# Redesigning a nanobody against a phage gp6-like head-tail connector protein

The target was a phage gp6-like head-tail connector protein from Bacillales.

Target sequence: MSSLENVKLILDLFNCNETEEQLINLYLSRAANFVKNYCQIIDIPENLTSVIEDIAVIKYQLRGVEGIKSEGKGSLSESYIDSLPLDIIQQLDAHKDDRMVDIV

Starting nanobody, numbered sequentially along the chain: EVQLVESGGGVVQPGGSLRLSCAASGFTSTIDRMYWYRQAAGIERELIASIRRDGSTKYVDSVKGRFTISRDNSENTMYLQMNSLRAEDTGLYYCAAAGKTSGYFLPRPNYWGQGTLVTVSS

Backbone model:
Amino acid sequence: MSSLENVKLILDLFNCNETEEQLINLYLSRAANFVKNYCQIIDIPENLTSVIEDIAVIKYQLRGVEGIKSEGKGSLSESYIDSLPLDIIQQLDAHKDDRMVDIV
Amino acid sequence: EVQLVESGGGVVQPGGSLRLSCAASGFTSTIDRMYWYRQAAGIERELIASIRRDGSTKYVDSVKGRFTISRDNSENTMYLQMNSLRAEDTGLYYCAAAGKTSGYFLPRPNYWGQGTLVTVSS
């Protein structure tokens, strides 16, 4: 299934309209760009697709909090990575380490 | 691991009713969400309904009001009550489940049954 369909399933979103799908695709694009920059890669390998989907879900779920008062002092200074669970960051770090052992 | 077995498929006339069952076994305590999918000949498999452990349900618009998904957590069984069946409801019906042991951070459907055939014909 596509990443759009996977995100919709995780978010329990049935019967999405075009506007909702476009928003999800925006979060997927942002997550993909973050992963490319963090892992220093051009093409997304298949084993990182689920990580990108998880990031998109997490950021999508946080979008409403931004308007309420994530301007509350700490949250406005957070970077993109600060809201990601450690498990996600560890998966990205593990991928970077696997690339470093490619010499063999 | 989790195993899913569907039953209750058969041949019915338009306007008829049918009840599908999906029995789950194995590490079922890790399952939060369960799903029904269907696949008509020559068409991609489509999601039709979901149910969470807390009993909350979702339906696609094409079956809303006609189909009822339910779940008995003590028996690890999910049901699909199908009423007012139409010819376009004909297809192979699959049970699916999202287990926490899928290797993903956020759960996705990773367990599937074999499918049970529903034929709606006059």

All structures and binding outcomes here came from computer predictions, and none was measured.

## Design 1: K58R and R108T

The predicted outcome of K58R with R108T was a large loss of target engagement, with no reliable binding position. In CDR2, K58 had contacted target D12 and F14. In CDR3, R108 had formed salt bridges with target E53 and D54. Threonine cannot pair with those charges, which may have contributed.

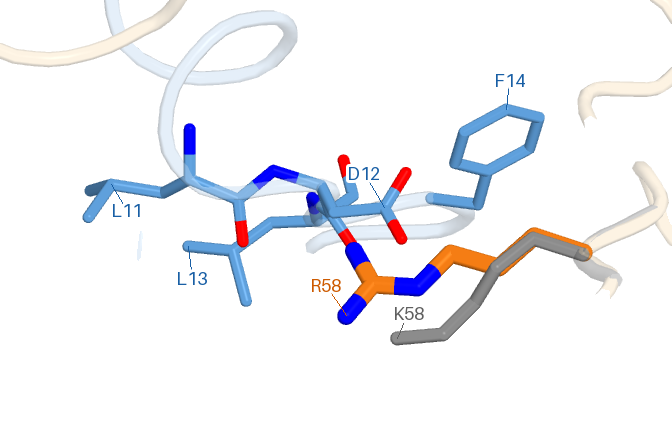
K58R overlaid on the earlier pose, with the old side chain gray, the new one orange and target L11, D12, L13 and F14 blue. Each close-up shows one of several predicted models, with close polar atoms joined by dashes; some don't hold up in repeat predictions, and the text doesn't count them.

## Design 2: K58N and K100R

Against the target, the K58N, K100R form was predicted to perform far worse than the starting nanobody, and it could not be placed with confidence. K58 had hydrogen-bonded to the target's D12 backbone, while K100 in CDR3 had made no steady contact. These contacts did not explain so large a drop.

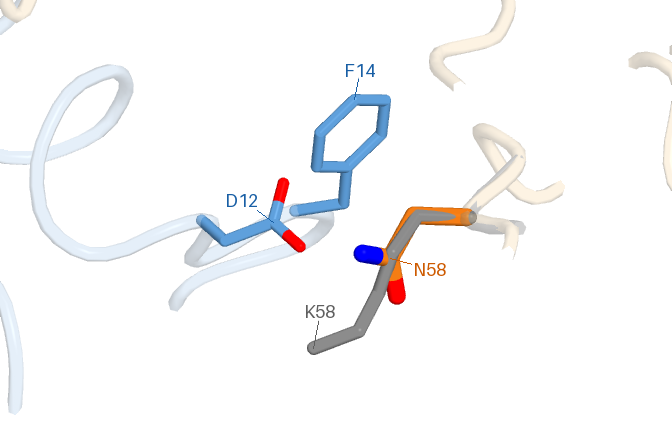
K58N beside target D12 and F14, overlaid on the earlier pose.

## Design 3: K58Y and L106M

In silico, K58Y with L106M lowered affinity sharply and left the binding mode uncertain. L106 in CDR3 had rested against target I10, D54 and V57. A flexible methionine may have fitted that largely nonpolar patch less well, or tyrosine may have been too bulky beside target D12 and F14.

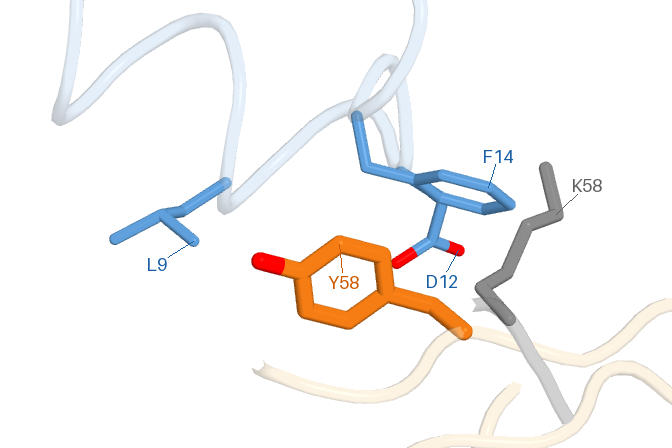
K58Y with target L9, D12 and F14.

## Design 4: K58N and F105S

Predicted affinity following K58N and F105S fell far below that of the start, and no dependable complex emerged. Alongside the shortening of K58, the design removed a CDR3 ring that had lain against target D54, P85, D87 and I88. Serine was probably too small to cover that surface.

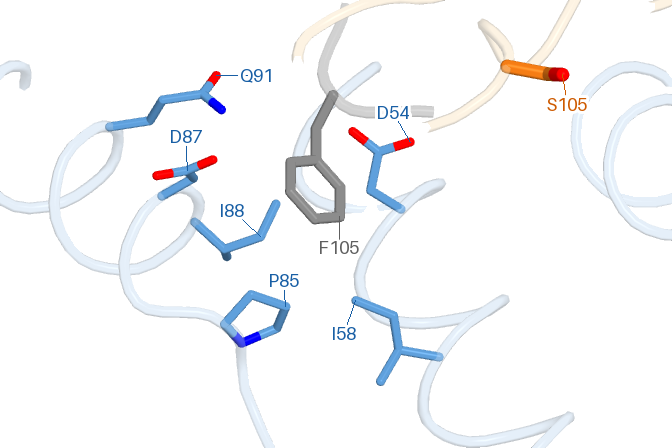
F105S overlaid on the earlier pose, near target D54, I58, P85, D87 and I88.

## Design 5: S50N and F105I

The computed outcome of S50N with F105I was a large loss of engagement, without a settled pose. The binder's S50, in CDR2, had touched target F14, where asparagine may have lacked room. Isoleucine kept position 105 hydrophobic but could not reproduce the broad, flat face of phenylalanine.

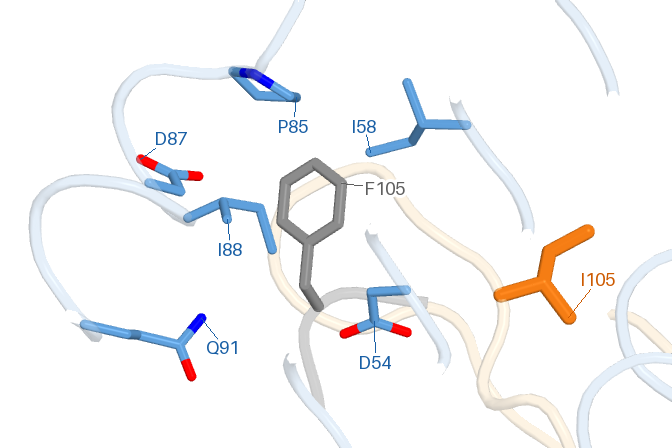
F105I overlaid on the earlier pose, near target D54, I58, P85, D87 and I88.

## Design 6: R33K and K58N

The R33K, K58N form was predicted to perform about on a par with the start, which remained the best design so far. In CDR1, R33 had hydrogen-bonded to the backbones of target L9 and I10. Lysine kept the L9 bond and added a salt bridge to target D12.

N58 still touched target D12 and F14 but lost the D12 backbone bond, while the binder's L106 backbone gained a bond to target D54. Gains and losses plausibly cancelled.

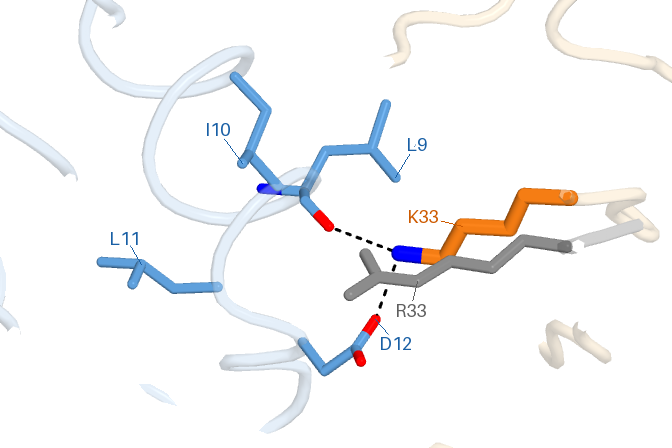
R33K with target L9, I10, L11 and D12.

## Design 7: Y104S and L106F

In silico, Y104S with L106F raised affinity, and both substitutions were carried forward. Y104 had leaned on target S50, whereas serine only grazed target S50 and D54. F106 kept leucine's contacts with target I10, D54 and V57 and also reached I58.

The backbones of binder F105 and F106 gained hydrogen bonds to target D54, although K58 lost its bond to target D12. The larger ring may have filled the hydrophobic patch better, and the smaller residue at 104 may have let CDR3 settle closer.

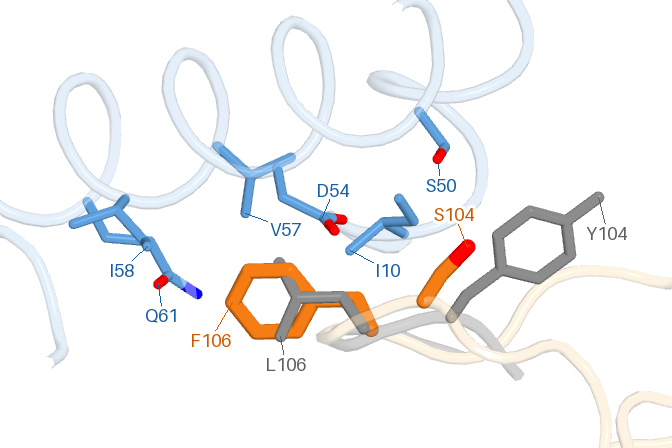
L106F and Y104S with target I10, S50, D54, V57, I58 and Q61.

## Design 8: F106R and P109V

With design 7 as reference, predicted affinity following F106R and P109V decreased greatly, and the binder found no convincing position. Arginine put a charge where F106 had met target I10, V57 and I58, probably a poor match. Valine replaced a CDR3 proline that had touched target L9, and its share of the loss was unknown.

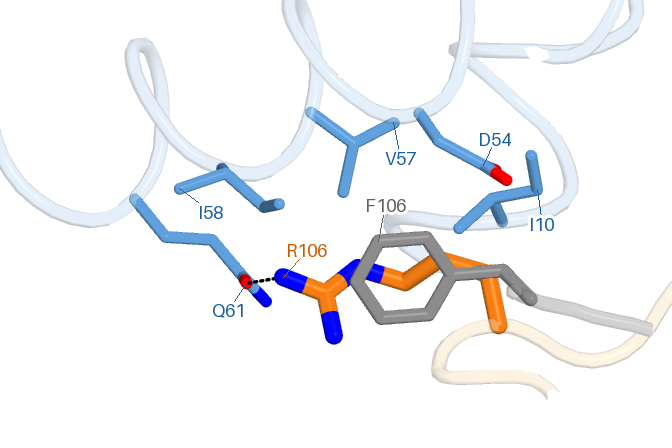
F106R with target I10, D54, V57, I58 and Q61.

## Design 9: F105I and F106T

The modelled outcome of F105I with F106T was a large loss relative to design 7, with no trustworthy pose. The neighboring rings had together covered target I10, D54, V57, I58, P85, D87 and I88. Smaller, branched side chains probably could not span that surface.

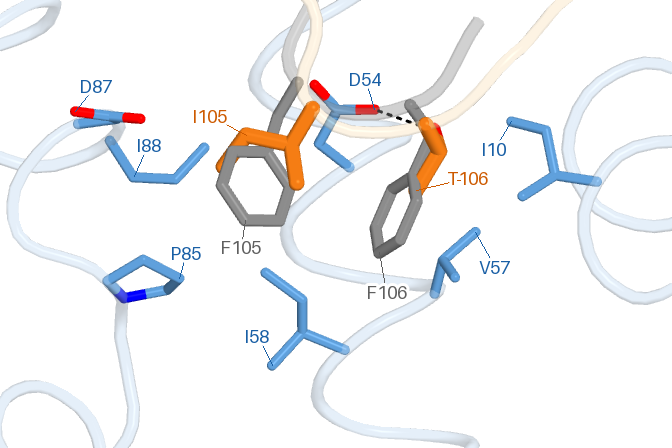
F105I and F106T with target I10, D54, V57, I58, P85, D87 and I88.

## Design 10: K58N and F105S

Built this time on design 7, the K58N, F105S form was predicted to perform worse than its parent. N58 restored the hydrogen bond to the target's D12 backbone. S105 kept its backbone bond to target D54 but lost the ring's contacts with I58, P85, D87 and I88. The lost packing probably outweighed the regained bond.

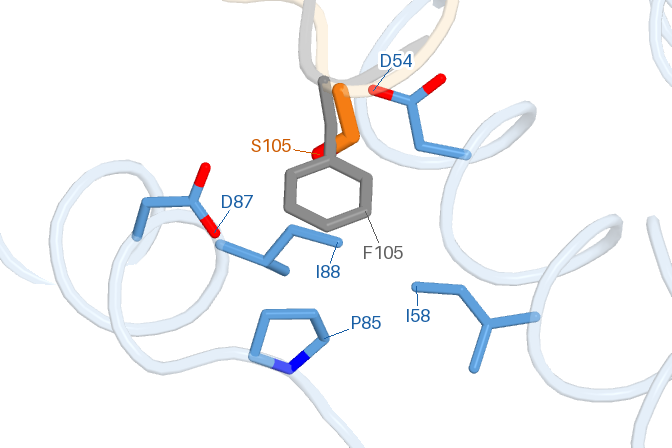
F105S with target D54, I58, P85, D87 and I88.

## Design 11: K58M and F105K

In silico, K58M with F105K lowered affinity relative to design 7. M58 touched target D12 and F14 as lysine had. K105 retained contact with target D54, I58, P85 and I88 and formed a salt bridge with D87, while binder R33 lost its bond to target I10. The new charge pair may have been poor compensation for an aromatic face against nonpolar residues.

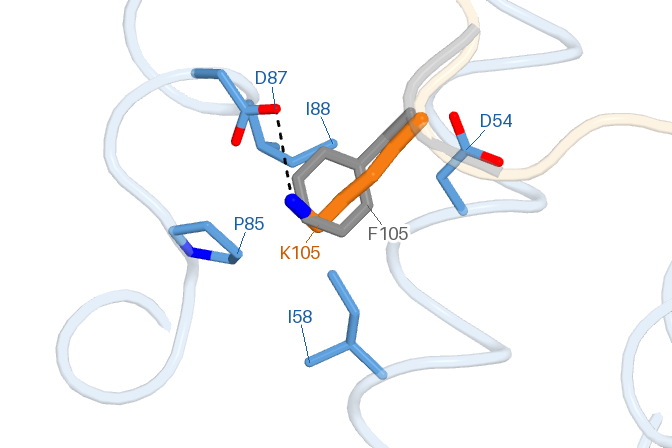
F105K with target D54, I58, P85, D87 and I88.

## Design 12: R33P and R108N

Computed affinity following R33P and R108N dropped far below that of design 7, leaving the complex unresolved. R33 had bonded to the backbones of target L9 and I10 and paired with D12, while R108 had paired with target E53 and D54. Neither replacement carried a positive charge, so both acidic sites probably lost their partners.

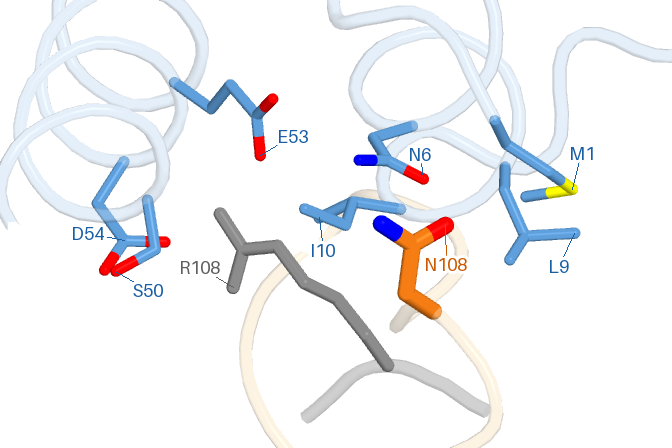
R108N overlaid on the earlier pose, near target N6, I10, S50, E53 and D54.

## Design 13: S104Y and F106E

The predicted outcome of S104Y with F106E was a large loss against design 7, with no reliable placement. Tyrosine restored the starting residue at 104. Glutamate replaced the ring beside target I10, V57, I58 and the acidic D54, where burying a negative charge would likely have been costly.

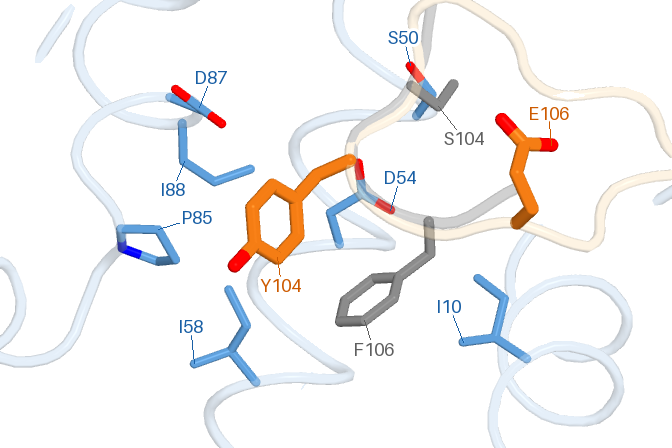
S104Y and F106E with target I10, S50, D54, I58, P85, D87 and I88.

## Design 14: Y35R and R108A

The Y35R, R108A form was predicted to perform far worse than design 7, and its pose was uncertain. Y35 in CDR1 had rested on target L9, an unpromising neighbor for a charge. Alanine could supply neither R108's salt bridges to target E53 and D54 nor its bond to the target's S50 backbone. Either change could have hurt.

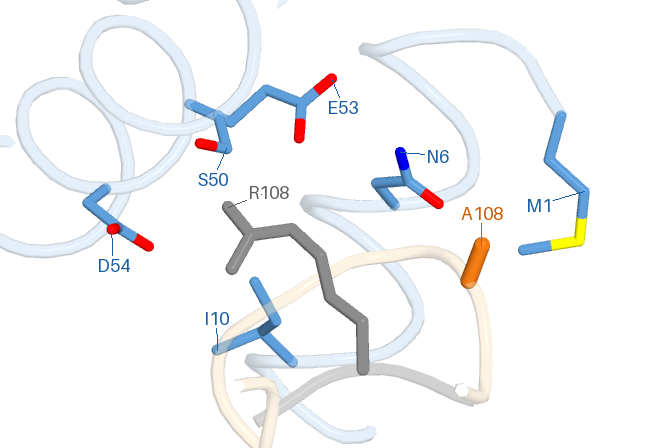
R108A overlaid on the earlier pose, near target N6, I10, S50, E53 and D54.

## Design 15: G99L and F105L

In silico, G99L with F105L reduced affinity compared with design 7. Position 99 in CDR3 made no lasting target contact before or after, although replacing glycine could have constrained the loop. L105 held on to target D54 and I88 but lost I58, P85 and D87, suggesting that hydrophobicity without the ring's reach was insufficient.

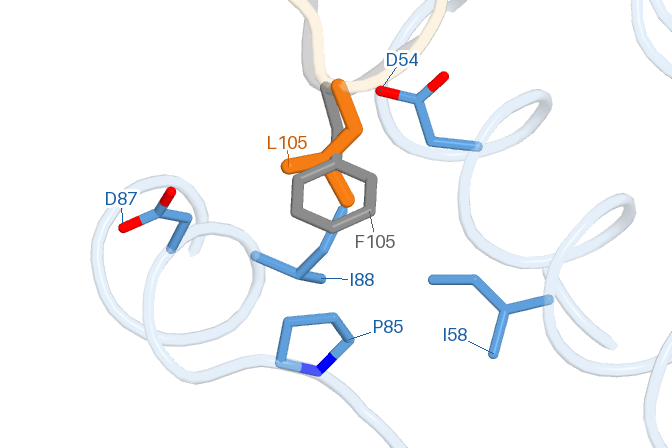
F105L with target D54, I58, P85, D87 and I88.

## Design 16: K58N and P109I

Predicted affinity following K58N and P109I increased over design 7, and both were kept in the new best design so far. N58 added a hydrogen bond to the target's D12 backbone while still touching D12 and F14. I109 kept proline's contact with target L9 and extended to M1.

Elsewhere, binder Y35 gained contact with target F14 and R108 with target N6, while R33 lost its salt bridge to target D12. The wider packing and the added bond may both have helped.

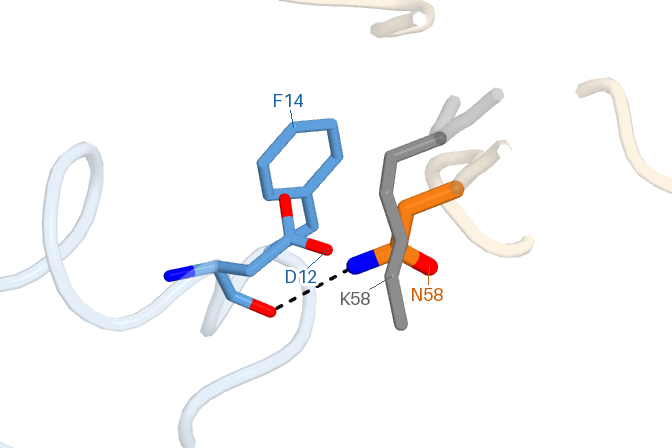
K58N with target D12 and F14.

## Design 17: N58R and R108L

The computed outcome of N58R with R108L was a large loss of engagement relative to design 16. R58 stayed against target D12 and F14 but lost the backbone bond. L108 still touched target N6 and I10 but gave up the S50 backbone bond and the salt bridges to E53 and D54.

Binder L47 also lost target L9 and F105 lost target I88, although R33 regained its pairing with target D12. Nonpolar contact at 108 seemed unable to replace charge pairing.

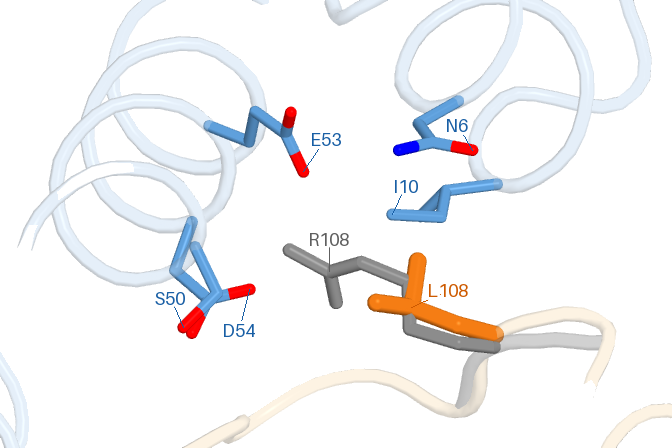
R108L with target N6, I10, S50, E53 and D54.

## What the predictions favored

Design 16 was the best overall. It carried K58N, Y104S, L106F and P109I and was predicted to bind far better than the start.

Final sequence: EVQLVESGGGVVQPGGSLRLSCAASGFTSTIDRMYWYRQAAGIERELIASIRRDGSTNYVDSVKGRFTISRDNSENTMYLQMNSLRAEDTGLYYCAAAGKTSGSFFPRINYWGQGTLVTVSS

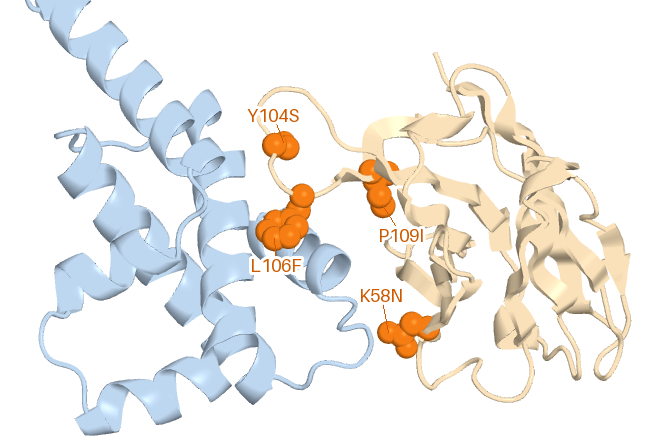
The final complex, with the target pale blue, the binder pale orange and the side chains that differ from the start as orange spheres.

Because substitutions came in pairs, preferences at single positions remained inferences. The predictions favored a CDR3 with phenylalanine at 105 against target I58, P85, D87 and I88, and at 106 against target I10, V57 and I58, with both backbones bonded to target D54. They also favored arginine at 108, facing target E53 and D54. A small serine was accommodated at 104, and isoleucine at 109 suited target M1 and L9.

Outside CDR3, the favored binder used R33 to bond to the backbones of target L9 and I10, and N58 to bond to that of target D12. Binder Y35, L47, S50 and V60 surrounded target F14, while Y59 and D61 held target N15. Asparagine at 58 appeared in both gains and losses, so its value probably depended on its partners.

The predictions argued against smaller or charged replacements for F105, polar or charged residues at 106, and any loss of the positive charge at 108.